Design review of a nanobody against a TfoX/Sxy family protein

The target is a TfoX/Sxy family protein from the Terrabacteria group, possibly a single domain of it: MAYDELLAKRVQKTLAACGLEFIERKMFGGIAFMLNGNMCCGIIQDELVLRVGRETAREMIQDDHIRTMDFTGRPMHGFVMVEAEALMNNNSLFEWLEPAISFASSLPPK

The starting binder is a nanobody of 123 residues: QVQLVESGGGLVQAGGSLRLSCAASGFTLSSVTSGWYRQAPGKEREFVAAIAPGGDSTYYADSVKGRFTISRDNAKNTVYLQMNSLKPEDTAVYYCAVGSGPFVGEEELYPYWGQGTQVTVSS

Structure prediction before any mutation:
């Protein structure tokens, strides 16, 4: 499957504007954005994946546009997915990315 | 419900070959990413190889590229790791992991793991 390249450019631009050094990894039709060797966020098709940690994920999934990351019926703790519809209706991508940037920046470099 | 059973490990001399199998039950492998990880004594578990849900893409750690081949048999719901030109540094417990999305290499993204199979490569 492919990922939304325009959304990927929005993520790239936002991370660069924060002065962050990041590495992109293109895998099986998705793309991940790594901060110091730790996954920060990514894109699968038209949805944004955020690694925010367990506590923040529990708070964020109360939003109807956000769900747990789940490929097999078992949730991946600390990860959430943001629906494309919410991303189209929001002019500031940074507001979505900020929790993930904060979490990834708190992790030891790999 | 979901079970992953690895087999095919053992003792082999350097330069030799082994084929690992991971038989899955409780879900269909063709709908998820499948991968192999390994953990040598005293080291952290590391990524080895992964195969996409459709089977059309594979990804390998640099240390095994060209020597190992991941494949899948959908009829048997089984993923394989063919290991050729084995070296003593390949000695490890090998784990099958399944259920990741497209993000190869992130252990936290694999909800299901096998119990592991020992591979020992003697010089």
């Amino acid at each position: 499957m492919a990922y939304d390249e325009l959304l990927a450019k929005r993520v790239q631009k936002t991370l660069a504007a924060c002065g962050l050094e990041f590495i992109e990894r293109k895998m099986f039709g998705g793309i991940a954005f790594m901060l110091n060797g730790n996954m920060c966020c990514g894109i699968i098709q038209d949805e944004l994946v955020l690694r925010v940690g367990r506590e923040t994920a529990r708070e964020m999934i109360q939003d109807d546009h956000i769900r747990t990351m789940d490929f097999t019926g078992r949730p991946m703790h600390g990860f959430v997915m943001v629906e494309a519809e919410a991303l189209m209706n929001n002019n500031s991508l940074f507001e979505w990315l900020e929790p993930a940037i904060s979490f990834a920046s708190s992790l030891p470099p790999k | 419900q979901v079970q992953l059973v690895e087999s095919g490990g053992g003792l082999v001399q350097a330069g030799g070959s082994l084929r690992l199998s991971c038989a899955a039950s409780g879900f269909t492998l063709s709908s998820v990413t499948s991968g192999w990880y390994r953990q040598a004594p005293g080291k952290e578990r590391e990524f080895v190889a992964a195969i996409a849900p459709g089977g059309d893409s594979t990804y390998y750690a640099d240390s095994v590229k060209g020597r190992f081949t991941i494949s899948r048999d959908n009829a048997k719901n089984t993923v394989y790791l063919q290991m050729n030109s084995l070296k003593p540094e390949d000695t490890a417990v090998y784990y099958c992991a399944v259920g990741s999305g497209p993000f190869v290499g992130e252990e936290e993204l694999y909800p299901y793991w096998g119990q592991g199979t020992q591979v020992t490569v003697s010089s």

Numbering is sequential along each chain and follows no antibody scheme. All structures and changes in binding are computed, not measured in the lab.

The site is a largely hydrophobic face of strands bordered by loops. At the start, binder F103 in CDR3 lies against target I31, A32, M39, G42, I44, V49 and M69. Target F28, on a loop, is surrounded by binder T33, A50, A52, S57, Y59, P102 and V104. Binder E108 forms a salt bridge with target R51, and the end of CDR3 meets the target loop bearing T72, R74 and M76. Each step edits the best binder so far, called the parent.

Step 1. Carrying E108I, the modelled complex appears less stable than the parent's, and the edit is dropped. Isoleucine removes the CDR3 charge that pairs with target R51, and the variant cannot be placed reliably on the target. The lost salt bridge is the likely cause.

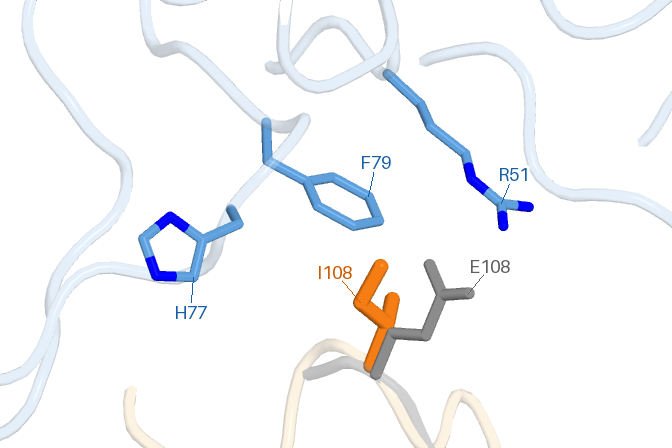
E108I overlaid on the parent's pose near target R51, H77 and F79, with the old side chain gray, the new one orange and target residues blue. In every panel, a dashed line is a polar contact in that particular model; the text counts only contacts that most of the models share.

Step 2. The sequence containing G101T/Y112Q is predicted to bind more tightly and becomes the parent. In CDR3, T101 only grazes target M76, much as glycine does. Q112 trades the tyrosine's packing against target T72 and R74 for contact with F71 and a hydrogen bond to R74. Binder V2 and F27 now reach target T72 and F71 respectively, while packing against target M69 and binder P111's backbone hydrogen bond are lost. The gain may reflect this wider resettling, and neither edit can be credited alone.

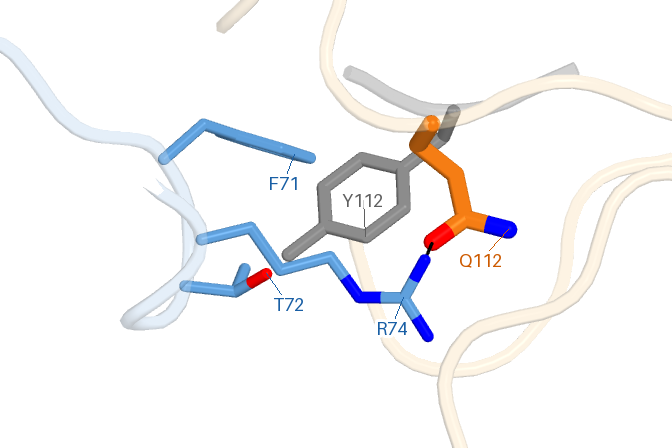
Y112Q with target F71, T72 and R74.

Step 3. Applied to this binder, P111G is predicted to be detrimental to binding, so the parent stands. The CDR3 proline rests against target F71, R74 and M76, whereas the variant has no dependable pose. Glycine removes the ring and frees the backbone, which this version of the loop apparently tolerates poorly.

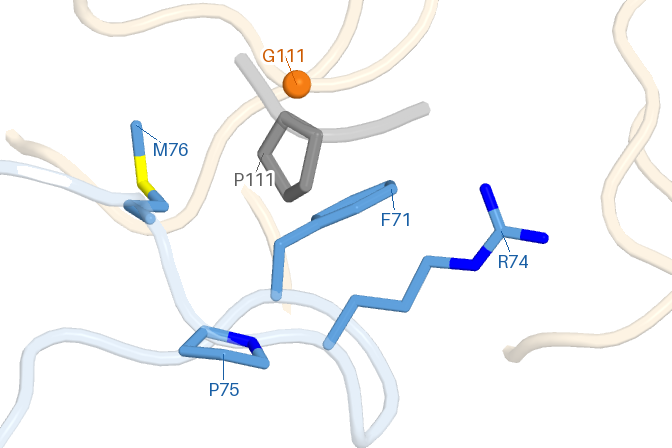
P111G with target F71, R74, P75 and M76.

Step 4. The V32L/T101V/P102M variant's predicted engagement with the target fades sharply, and it is set aside. In the parent, V32 in CDR1 touches target F71, binder T101 skims target M76, and binder P102 fits against target F28, G30 and I44. The new contacts are uncertain. Added bulk, a lost hydroxyl or the loss of proline's rigidity could each contribute.

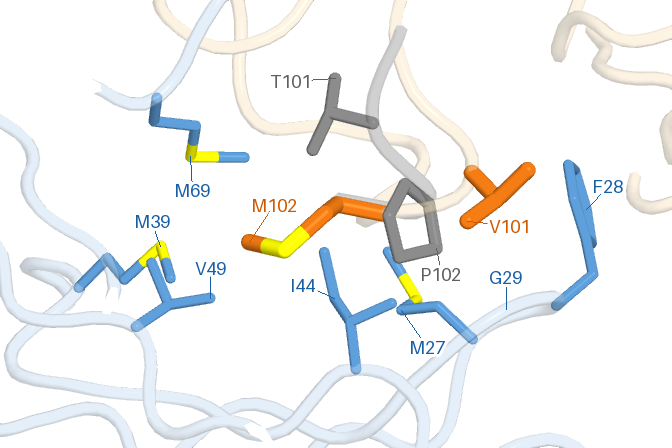
P102M and T101V with target residues including F28, M39 and I44.

Step 5. With S57Y/V98F/F103I, the computed complex appears far less stable, and the parent is kept. Binder S57 in CDR2 meets target F28, binder V98 meets target F71, and binder F103 spreads across the strand face. The variant finds no convincing placement. The new rings may crowd the target's phenylalanines, or branched isoleucine may fit the strands less well than a flat ring.

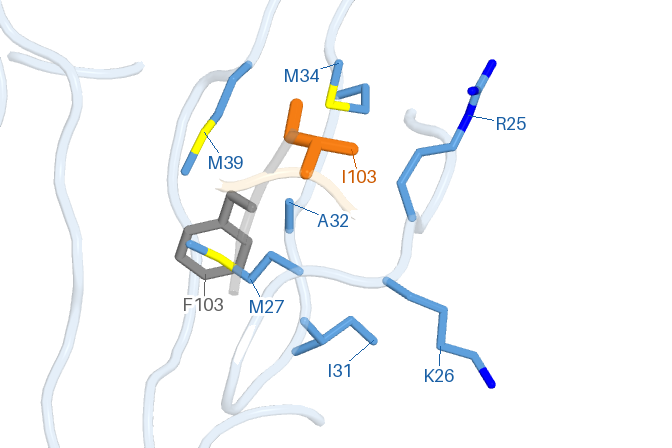
F103I with target residues including M27, I31, A32 and M39.

Step 6. The sequence containing F27Y/P102V/P111K is expected to bind much more loosely and is dropped. Binder F27 in CDR1 and P111 both lean on target F71, while binder P102 sits by target F28. With no trustworthy structure for the variant, the cause is open: the edits remove two backbone restraints from CDR3 and put a positive charge near target R74.

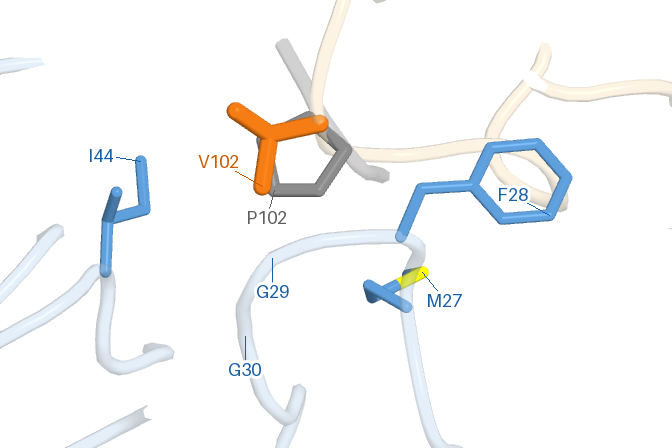
P102V with target M27, F28, G29, G30 and I44.

Step 7. G99N is predicted to be strongly beneficial for binding and is carried forward. The CDR3 glycine only brushes target M76, and asparagine makes no consistent target contact. Elsewhere, binder T101 settles against target M76 and binder E106 against target R51. These contacts hardly explain so large a gain. Asparagine may help by favoring the bound shape of the loop.

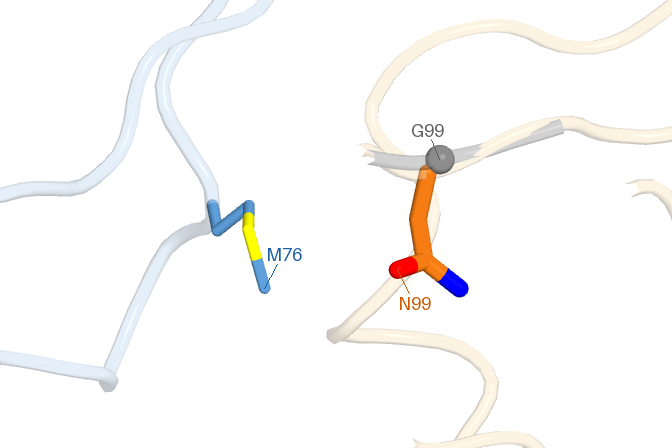
G99N with target M76.

Step 8. The F27I/F103Y variant's engagement is expected to fall steeply, leaving the parent in place. Its binding geometry is unresolved. F27I removes an aromatic partner of target F71, and F103Y adds a hydroxyl to the ring lying among target M39, I44 and V49. Burying that polar group could be costly, although the two effects are not separated.

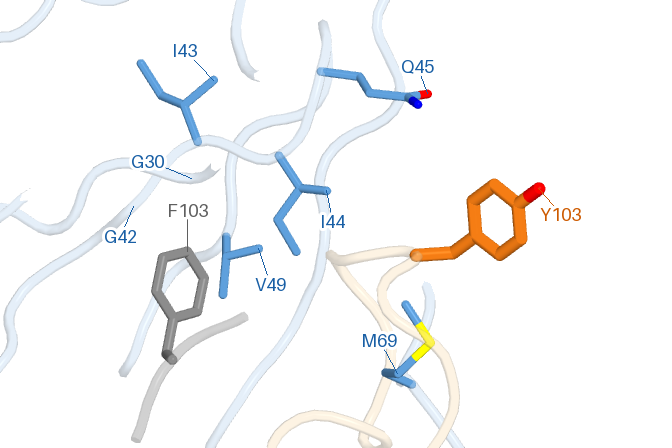
F103Y overlaid on the parent's pose, with target residues including G42, I44, V49 and M69.

Step 9. Carrying A50M/S57V, the modelled complex appears much less stable, and neither edit is kept. Both small CDR2 residues border target F28 in the parent, and no reliable pose emerges with their replacements. A long methionine and a branched valine plausibly leave too little room for the target's ring.

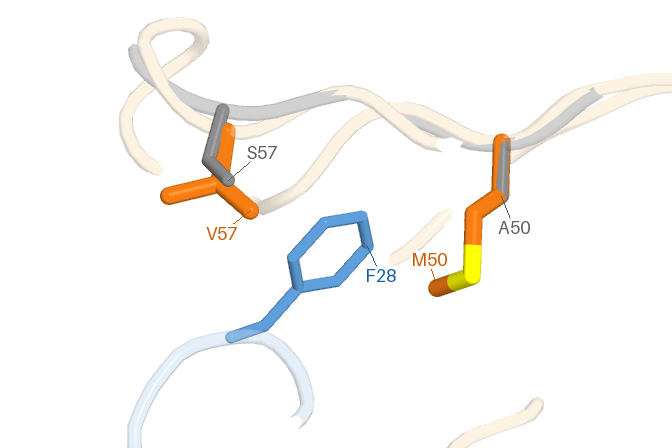
A50M and S57V overlaid on the parent's pose beside target F28.

Step 10. The sequence containing G105L is predicted to bind far more loosely, so the parent stays. Leucine reaches target R25 and M27 from a CDR3 position with no lasting contact before, and the backbone of binder F103 gains a hydrogen bond to that arginine. However, binder P102, F103 and V104 lose contact with target G30, M27 and F28 respectively. In this parent, making room for leucine may displace its neighbors.

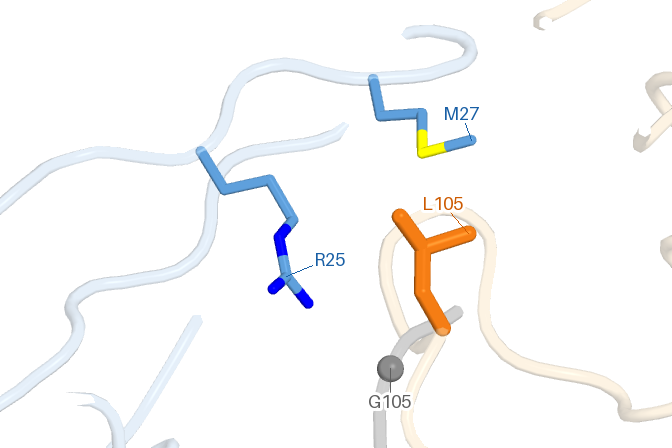
G105L with target R25 and M27.

Step 11. Applied to this binder, S57N/P102K is predicted to be highly detrimental and is discarded. Both original residues flank target F28, and the variant's contacts cannot be assigned. Lysine puts a flexible, charged chain where proline meets the nonpolar target I44. Every replacement of P102 so far accompanies a large loss, though always alongside other edits.

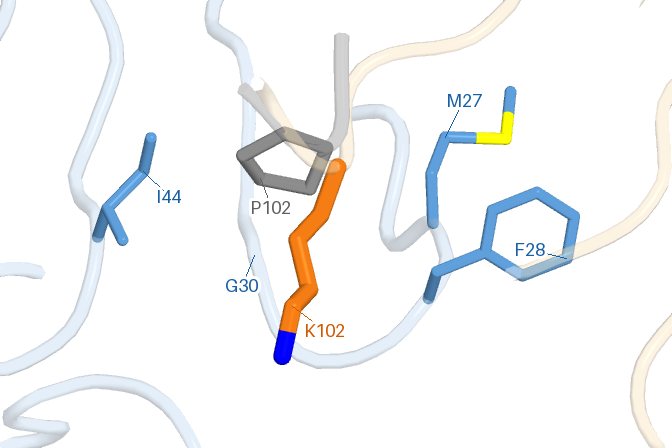
P102K with target M27, F28, G30 and I44.

Step 12. The F27T/E108L variant's computed engagement weakens greatly, and the parent is unchanged. The edits remove the binder's ring beside target F71 and its charge opposite target R51, leaving no well-defined complex. As in step 1, a hydrophobic residue seems a poor substitute for glutamate, though F27T may share the cost.

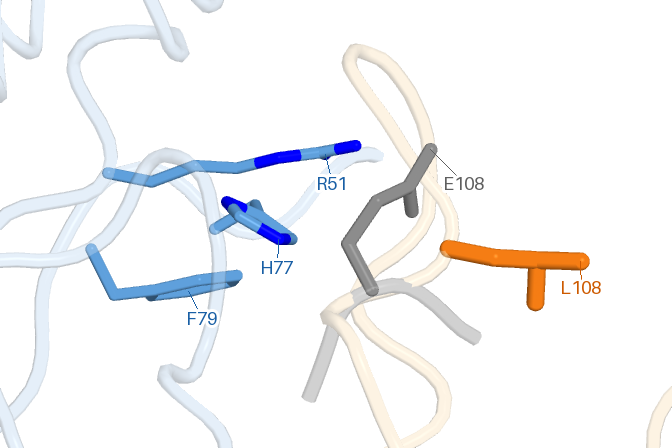
E108L overlaid on the parent's pose near target R51, H77 and F79.

Step 13. With G105L/P111G/Q112Y, the modelled complex appears more stable, and this variant becomes the parent. Binder L105 lies against target R25, while binder G111 keeps only a light touch on target F71 and R74. The restored Y112 packs against both and hydrogen bonds to target T72, including its backbone, in place of glutamine's bond to R74. Binder S100 gains contact with target F71, although binder F103 and E106 give up some contacts. G105L and P111G each hurt alone, so their effects depend on context. Glycine may let the loop accommodate both larger residues, but no variant isolates this.

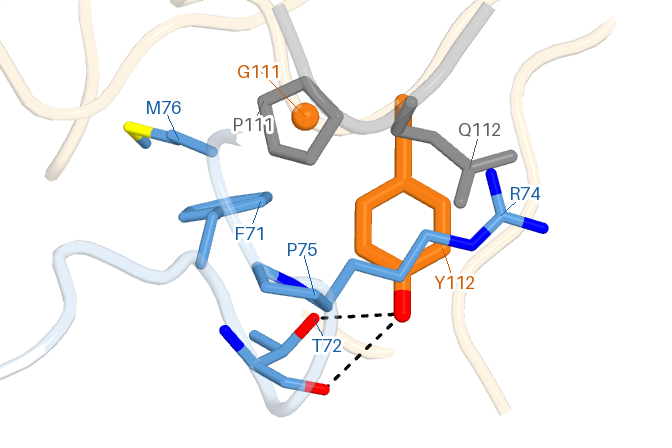
Q112Y and P111G with target F71, T72, R74, P75 and M76.

Step 14. The sequence containing S100V is expected to bind much more loosely and is not kept. The CDR3 serine sits against target F71, and the valine variant cannot be positioned with confidence. Its branch may crowd that ring, or the loop may need the serine hydroxyl.

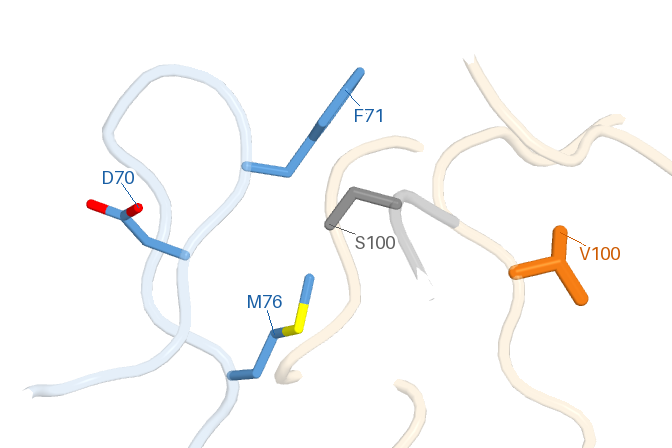
S100V overlaid on the parent's pose near target D70, F71 and M76.

Step 15. A50G is predicted to be very detrimental to binding, so alanine stays. Removing this CDR2 methyl group ends the position's contact with target F28, and binder F103 loses target V49. New contacts with target M34, M39 and K110 do not compensate. Together with step 9, this suggests that alanine is close to the size that fits beside target F28.

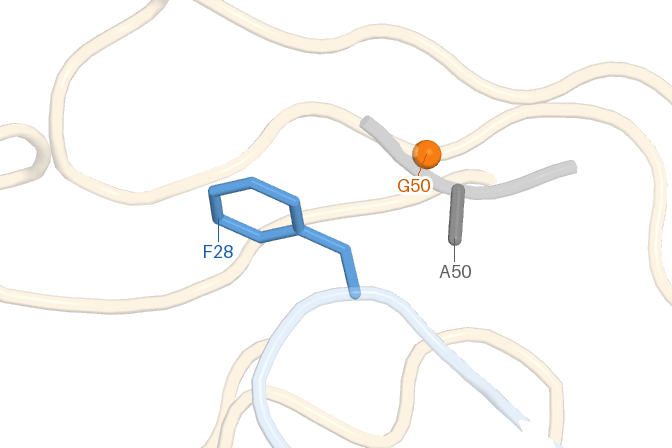
A50G with target F28.

Step 16. The V104A variant's predicted engagement with the target intensifies, and the edit is kept. Like valine, alanine at this CDR3 position touches target M27 and F28, so its contacts do not explain the gain. A smaller side chain may let the loop seat more comfortably.

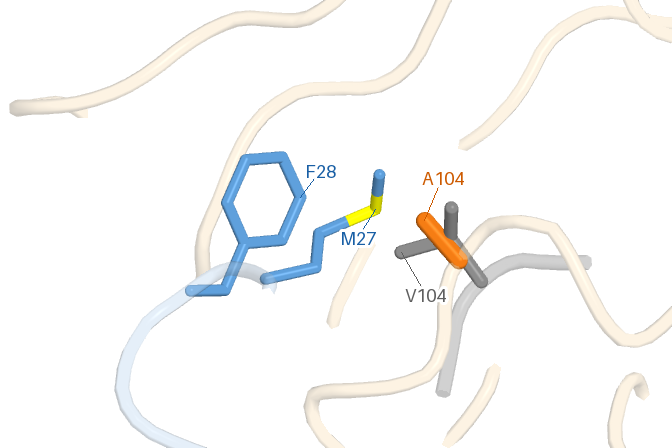
V104A with target M27 and F28.

The best design comes from step 16 and carries G99N/G101T/V104A/G105L/P111G. It has a confidently modelled interface and is predicted to bind far better than the start. Its sequence is: QVQLVESGGGLVQAGGSLRLSCAASGFTLSSVTSGWYRQAPGKEREFVAAIAPGGDSTYYADSVKGRFTISRDNAKNTVYLQMNSLKPEDTAVYYCAVNSTPFALEEELYGYWGQGTQVTVSS

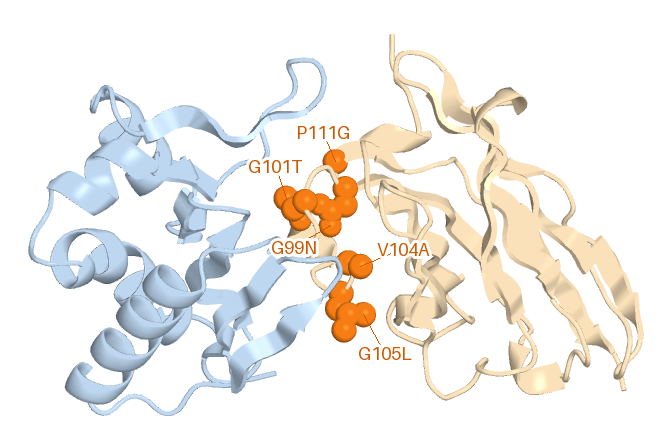
The final complex, with the target pale blue, the binder pale orange and side chains that differ from the start as orange spheres.

Against this target, the predictions favor a binder with F103 on the hydrophobic strand face and P102 beside it, although neither is tested alone. Around target F28 they favor small side chains, at binder A50, S57 and A104. They also favor an acid at binder position 108, where glutamate in the final model pairs with target R51 and K110, while binder E106 pairs with target R25. Target F71 is met by binder F27, V32, S100 and Y112, and the tyrosine also hydrogen bonds to target T72.

Within CDR3, the predictions favor N99 despite its lack of a steady contact, and favor L105 and G111 only as tested together with Y112. The clearest things to avoid in the binder are a hydrophobic residue at 108, valine at 100 and glycine at 50. The combined edits also argue against replacing binder F27, P102 or F103, and against adding bulk around target F28.